User: Here is the target, a bacterial TGS domain-containing protein: MTGTGPRYSTGLGLGEGALPRFVRAAHHLLGLRTFFTTGEKESRAWTFRAGSSAPECAGRIHTDFQRGFIRAETIRWDVLLDEGSWVRARESGLVRSEGKDYRPEDGDVMEFLFNV

And the starting antibody Fv: VH: EVQLVESGGGLVQPGGSLRLSCAASGFTFSDYVMHWVRQAPGKGLEWVASINPGNGDTSYADSVKGRFTISADTSKNTAYLQMNSLRAEDTAVYYCARQTYGSITRPYYGLDYWGQGTLVTVSS VL: DIQMTQSPSSLSASVGDRVTITCRASQSIYDWLAWYQQKPGKAPKLLIYSASTLQSGVPSRFSGSRSGTDFTLTISSLQPEDFATYYCQQRYSDPWTFGQGTKVEIK

Backbone model:
Amino acid sequence: MTGTGPRYSTGLGLGEGALPRFVRAAHHLLGLRTFFTTGEKESRAWTFRAGSSAPECAGRIHTDFQRGFIRAETIRWDVLLDEGSWVRARESGLVRSEGKDYRPEDGDVMEFLFNV
Amino acid sequence: EVQLVESGGGLVQPGGSLRLSCAASGFTFSDYVMHWVRQAPGKGLEWVASINPGNGDTSYADSVKGRFTISADTSKNTAYLQMNSLRAEDTAVYYCARQTYGSITRPYYGLDYWGQGTLVTVSS
Amino acid sequence: DIQMTQSPSSLSASVGDRVTITCRASQSIYDWLAWYQQKPGKAPKLLIYSASTLQSGVPSRFSGSRSGTDFTLTISSLQPEDFATYYCQQRYSDPWTFGQGTKVEIK
């Protein structure tokens, strides 16, 4: 009754603690990690290979974002949830500005800034 | 405050050359794509060229390819439009304009700041 | 190249009127459309981007919408300062083409 993928919780009703840990363990064995993008209208999860640069991670979304990469505003997912919004996180000084050499970590929430 | 100031316009004969400058201030120049947009007297807006100073990418309207060259000097926060082989139909007010950078959730942008324009007249 | 066809070319309206200007793209451009206002002797001013998002400082009487390849700029209650020429511009792909413009005149 398992194996329905990362977007499905089991019948346990648990948040990100139980089911995501199993999926993350499989990802770690394969050298894969997850970053998130979020905005006023939607949030999405993106799989990337461990050790990828921030521009390479932006390129997972679209190649133009890699080519036009400026910087990535970055915060841990749990810190963002505690703050409740990007605006509050920025006002609290908790959002990091990361450049081209940054290597995203599992659970980073990122807003990629680009110009094309 | 964001400011864009064009200069270098004037009267020139057909076949002549002119170099326009767009001096920028109040923002991180290399983060923004810069555009030239022109408007012939009594006519609408026509996009001319763009440059990304951060990566050097350029783009041109077909009407100016091979004759105009856009460039940028990040040490001077200035974009340039070198106009060669000028024709009467190049007569216009030339605006420089800034394109805001985007994000994944808001990739759609317009030109949020414009200079006052500089007039180029190509006439015998 | 993507052609942007505005209509009408000009219109006359009274203060307080609802004004609607349309812009049609020759192909799908999704929401990648901006609206500009230009007063005589002045540079254009960005009103709306992403088809419907108001630029900061733009009065709420301005709104934009999309239905397929048809885009609409609406002024809900025309004010004296709103007579100007309005341009759309597609932001989907270069060349970044403008519509021909719509001149709004006060009766």

Where do they meet?

Reply: Mainly at the target's C-terminal stretch, E111 to V116, and nearby R67, I70 and R71. Target N115 is a hub, touched by VH D31, V33, N52, Q99 and Y101. Numbering is sequential along each chain. Nothing here is measured: structures and outcomes alike are computed.

User: Suppose the first trial adds VH Q99H+Y101F. Would the antibody become a poorer binder?

Reply: Yes, predicted poorer, with no reliable pose. In CDR-H3, Q99 hydrogen-bonds to target N115 and V116, while Y101 lies against target I70, L113 and N115 and bonds to R71. Histidine alters the polar geometry and phenylalanine lacks the hydroxyl; either could matter.

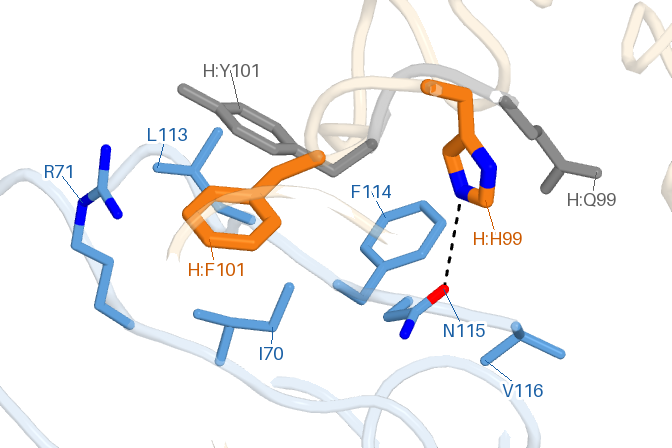
VH Q99H+Y101F near target R71 and N115, with old side chains gray, new ones orange and target residues blue. Dashes in these pictures mark polar contacts in a single prediction; only those that persist from model to model count as bonds in the text.

User: Does VH G102E+T105L sacrifice binding strength?

Reply: Yes, predicted strength falls, and the pose is uncertain. VH G102 pairs backbone to backbone with target F114, and VH T105 rests on target G39. Larger side chains may crowd this close approach.

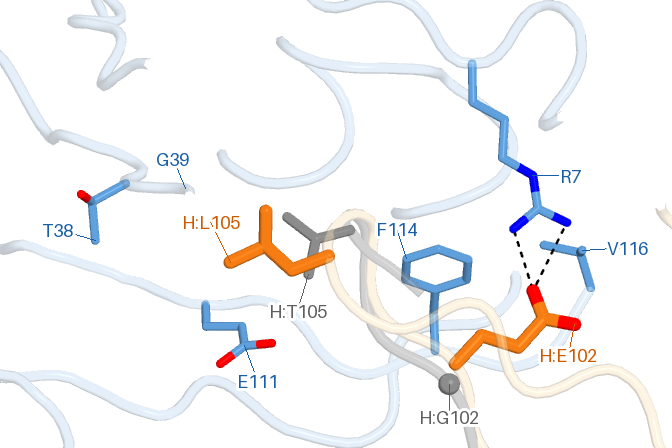
VH G102E+T105L beside target G39, E111 and F114.

User: Tell me whether VH G102L+R106K binds better or worse than the incumbent, the best design so far.

Reply: Worse, as modelled, without a dependable pose. Lysine retains the charge behind VH R106's salt bridge to target E40, so I suspect the lost glycine, though neither change is isolated.

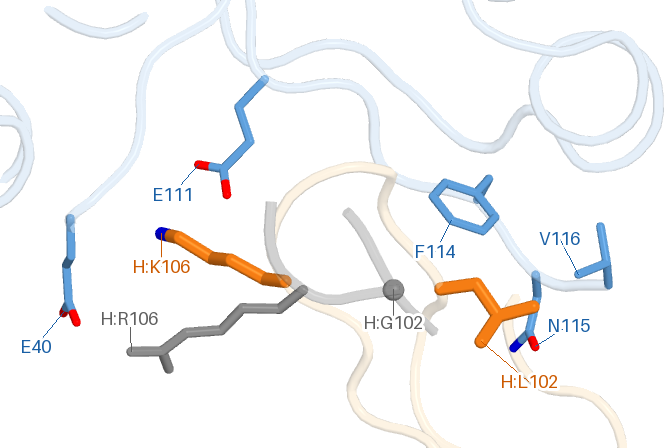
VH G102L+R106K, laid onto the earlier pose, near target E40 and F114.

User: Would VH V33L+N55D make a poorer binder?

Reply: Yes, predicted poorer, with no clear placement. V33 in CDR-H1 touches target N115, where leucine may be too long. N55 in CDR-H2 bonds to target R67's backbone, and aspartate lacks its amide donor.

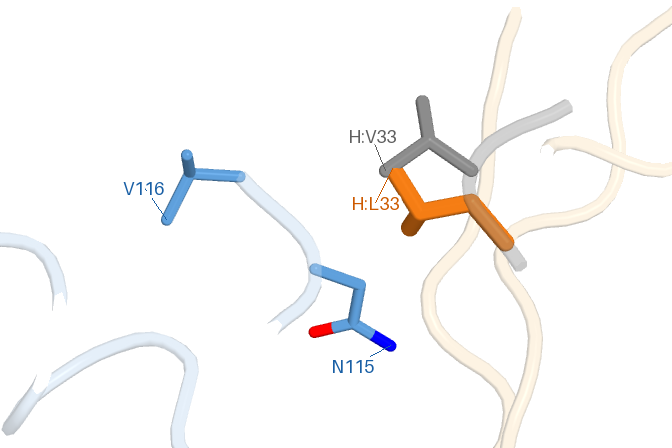
VH V33L beside target N115 and V116.

User: Does VH G102L+P107Y cost strength?

Reply: Yes, it is expected to, and the pose is unresolved. VH P107 has no stable contact to lose, which again casts suspicion on replacing the glycine against target F114.

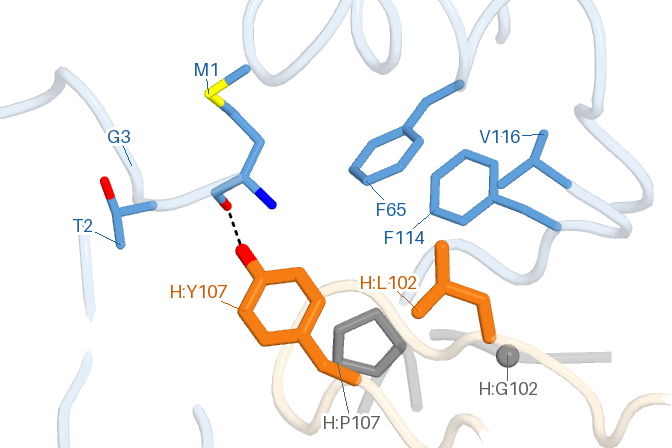
VH G102L+P107Y near target G3, F65 and F114.

User: Is VH I104L+Y109F better or worse?

Reply: Better, by prediction, and it becomes the incumbent. VH 104 keeps target F65 and trades I61 for Y8. VH 109, previously without a lasting contact, now sits against target F114 and N115. Shedding the hydroxyl may suit that partly aromatic surface, but the changes share the credit.

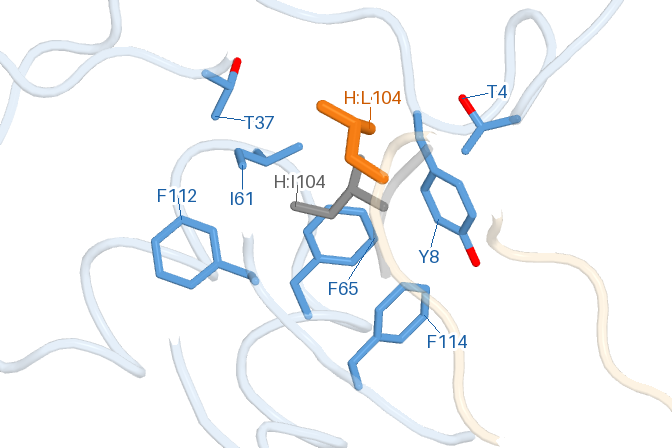
VH I104L among target Y8, I61 and F65.

User: Suppose we add VH P107N+VL Y30Q. Is binding poorer?

Reply: No, predicted about as good, so the incumbent stays. VH 107 gives up the contacts with target G3 and T4 that it has in the incumbent. VL 30, in CDR-L1, keeps target P6 and gains a backbone bond to R7, which VL W32 also reaches. Gains and losses may cancel.

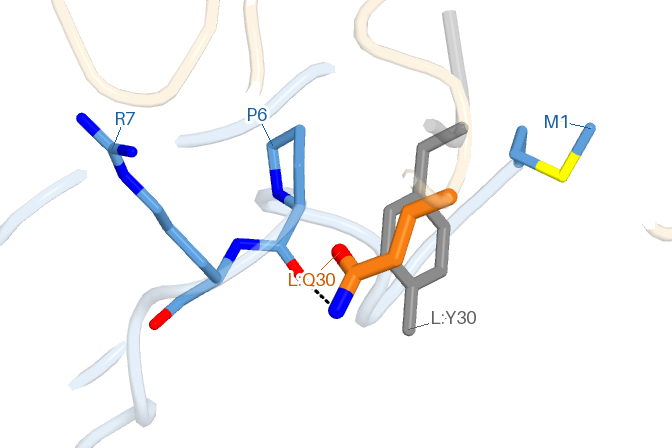
VL Y30Q beside target P6 and R7.

User: Does VH Y108G+VL Y30Q sacrifice strength?

Reply: Yes, the predicted loss is large, with no trustworthy pose. VH Y108 has no persistent target contact, but glycine might loosen CDR-H3 in this setting. VL Y30Q, which replaces a ring touching target P6, is tolerated in the previous trial.

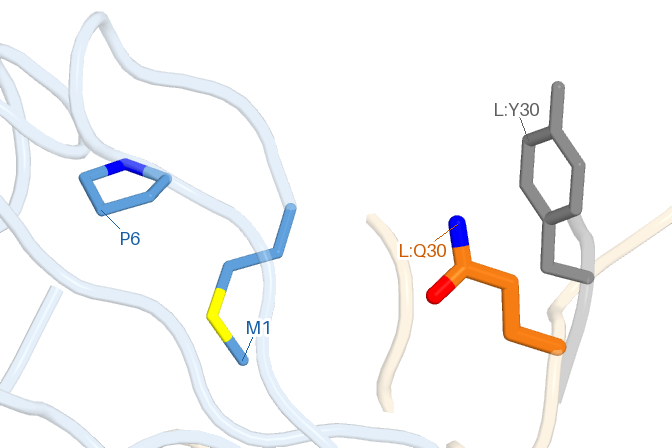
VL Y30Q near target M1 and P6.

User: Tell me whether VH G110W+VL Y30Q binds better or worse.

Reply: Better, as computed, and both carry forward. Neither new residue holds the target steadily. The pose shifts, and VL 30 leaves target P6, VH P107 leaves T4 and VL W32 leaves Y8. The contacts do not explain the gain.

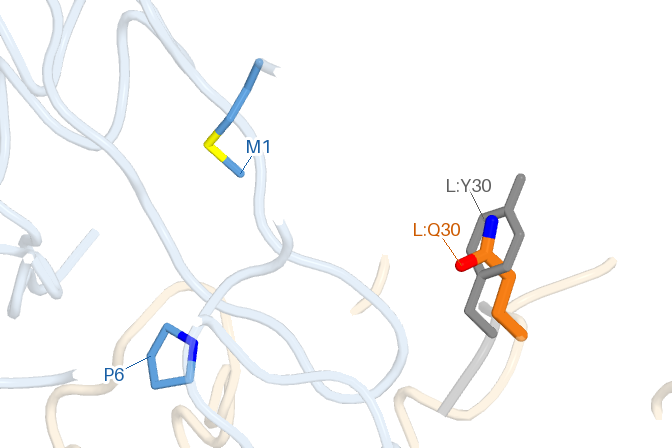
VL Y30Q with target M1 and P6.

User: Would VH Y32F+G102P make a poorer binder?

Reply: Yes, predicted much poorer, with no credible pose. VH Y32 only grazes target N115. Proline at VH 102 removes the backbone NH and restricts the loop, plausibly spoiling its pairing with target F114.

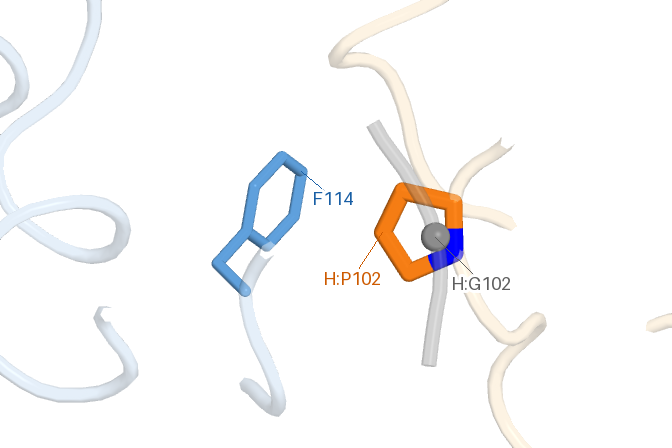
VH G102P beside target F114.

User: Does VH T105L+F109Y give up strength?

Reply: Yes, a great deal in the prediction. VH T105 now hydrogen-bonds to target E111, whereas leucine merely brushes T38 to E40. VH Y109 keeps target F114 but loses N115, and VH Q99's backbone bond to N115 disappears.

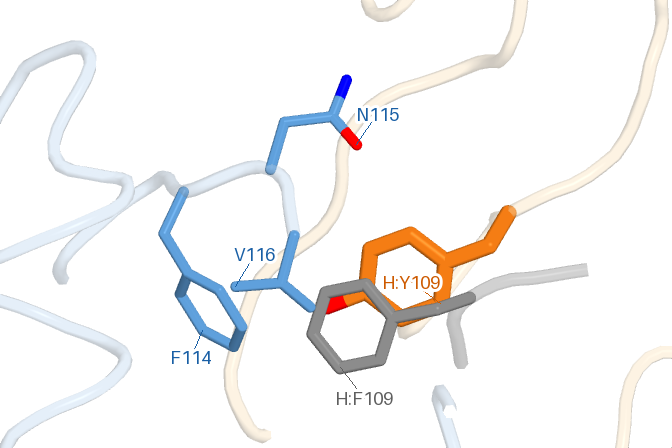
VH F109Y near target F114, N115 and V116.

User: Is VH V33R+S103N better or worse?

Reply: Far worse, as modelled. Asparagine preserves VH 103's bond to target E111, and VH L104 gains target T37. However, VH 33 moves from target N115 to V116, and VH Q99 loses its backbone bond. Arginine may be too bulky beside the hub.

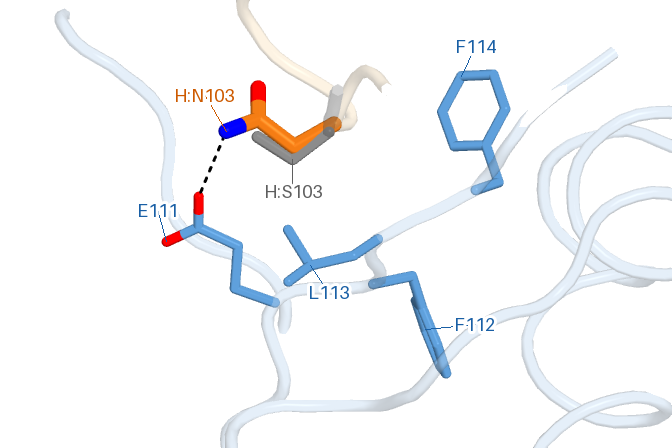
VH S103N beside target E111 and L113.

User: Suppose VH D31S+V33A were present. Would binding suffer?

Reply: Yes, severely by prediction, and the pose is undetermined. VH D31 touches target I70, forms a salt bridge with R71 and bonds through its backbone to N115. Serine lacks the charge, and alanine offers N115 less surface than valine.

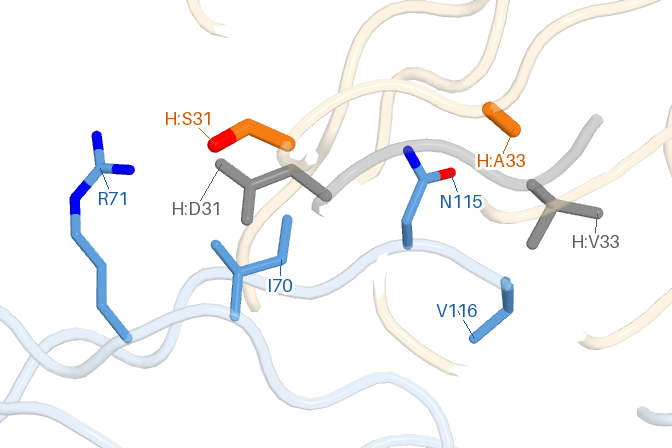
VH D31S+V33A near target I70, R71 and N115.

User: Does VH V33T+S103Y sacrifice strength?

Reply: Yes, the computed drop is large. VH T33 and N52 gain hydrogen bonds to target N115, but VH Q99 and Y101 lose their hold on it. VH Y103 lies on target E111 and L113 without serine's bond. The new contacts, including VH L104's with target T37 and I61, apparently cannot compensate.

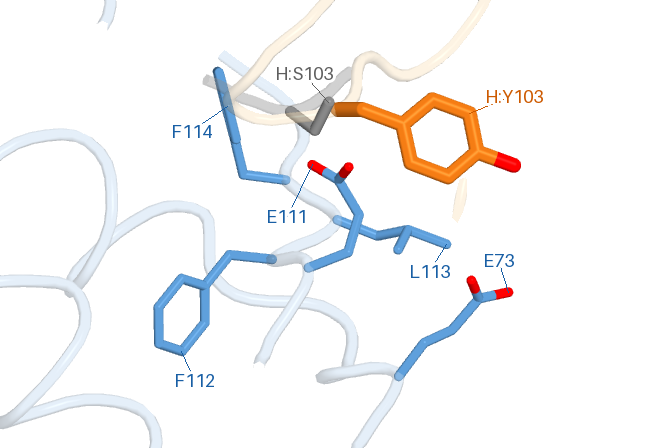
VH S103Y near target E111 and L113.

User: Tell me whether VH Q99R+F109Y binds better or worse.

Reply: Predicted far worse. VH R99 keeps the bond to target V116 but none to N115, and VH Y109 only skims target F114 to V116. Again, a weakened grip on N115 accompanies a large loss.

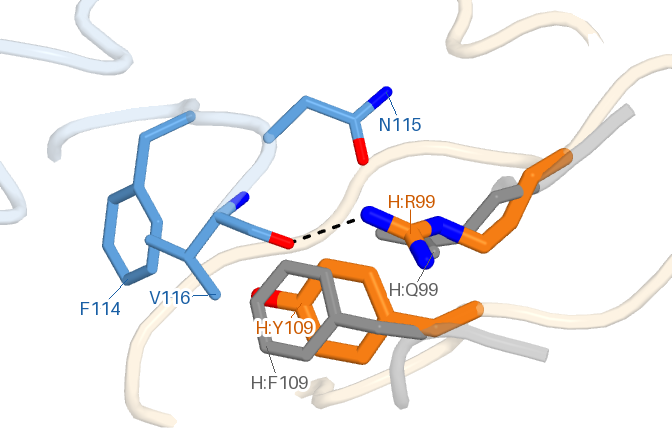
VH Q99R+F109Y beside target F114, N115 and V116.

User: Would VH V33P+S103V make a poorer binder?

Reply: Yes, expected to be much poorer, with no convincing pose. Valine cannot reproduce serine's hydrogen bond to target E111, and proline may distort CDR-H1 next to target N115.

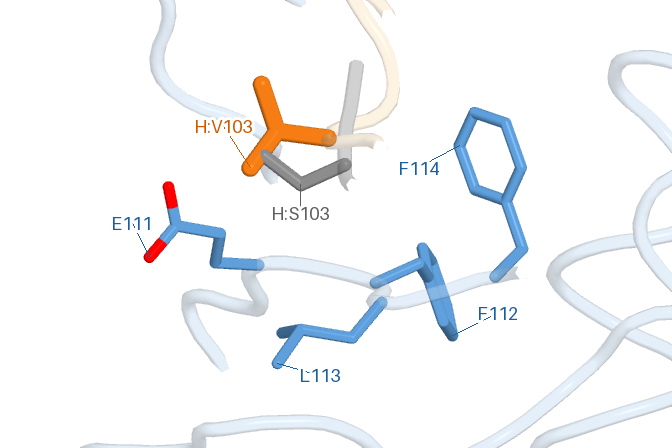
VH S103V near target E111 and L113.

User: Does VH P107N+Y108G sacrifice strength?

Reply: No, predicted strength improves greatly, giving a new incumbent. Neither old residue has a stable contact; now VH N107 meets target T2 and G3, and VH G108 grazes T4. VH S103 pairs with target T4's backbone, VH R106 reaches target L113, and VL W32 meets target R7. A more flexible loop may accommodate the target's N-terminus. Neither change helps in its earlier pairing, so the benefit may need both together, or VH W110.

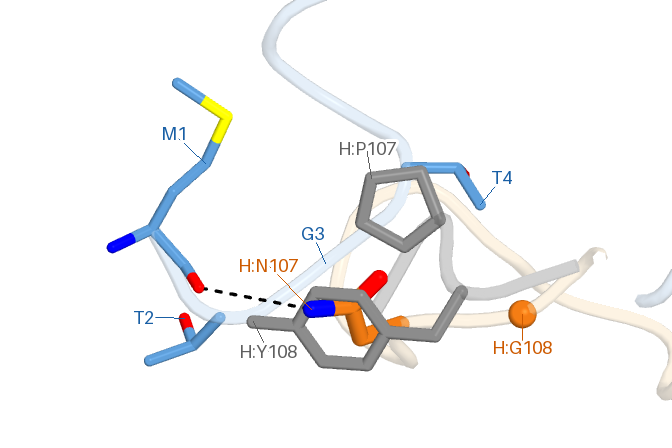
VH P107N+Y108G near target M1 to T4, with the old binder laid onto the new pose.

User: Which design is best overall?

Reply: That one, carrying VH I104L+P107N+Y108G+Y109F+G110W and VL Y30Q. It has a confident modelled interface and is predicted to bind far better than the start: VH: EVQLVESGGGLVQPGGSLRLSCAASGFTFSDYVMHWVRQAPGKGLEWVASINPGNGDTSYADSVKGRFTISADTSKNTAYLQMNSLRAEDTAVYYCARQTYGSLTRNGFWLDYWGQGTLVTVSS VL: DIQMTQSPSSLSASVGDRVTITCRASQSIQDWLAWYQQKPGKAPKLLIYSASTLQSGVPSRFSGSRSGTDFTLTISSLQPEDFATYYCQQRYSDPWTFGQGTKVEIK

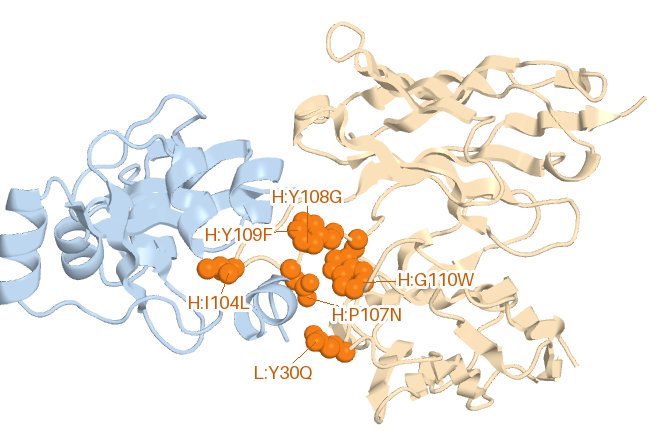
The final complex, target pale blue and binder pale orange, with side chains that differ from the start as orange spheres.

User: What does this target want from a binder?

Reply: The predictions favor keeping target N115 surrounded by compact VH V33, the amides of VH N52 and Q99, and aromatic VH Y101. They favor acidic VH D31 and D57 facing target R71 and R67, glycine at VH 102 against F114's backbone, and small hydroxyl side chains at VH 103 and 105 for E111. Basic VH R106 ends up pairing with target E73 and E111, despite nearby R90.

Hydrophobic VH L104 and F109 suit target F65 and F114, while a flexible VH 107 and 108, in this final setting, accompany added contact with the target's N-terminus. Since changes come in pairs, individual roles remain inferences, but the predictions discourage replacing VH G102 or V33, restoring tyrosine at VH 109, or disturbing VH Q99's bonds to target N115.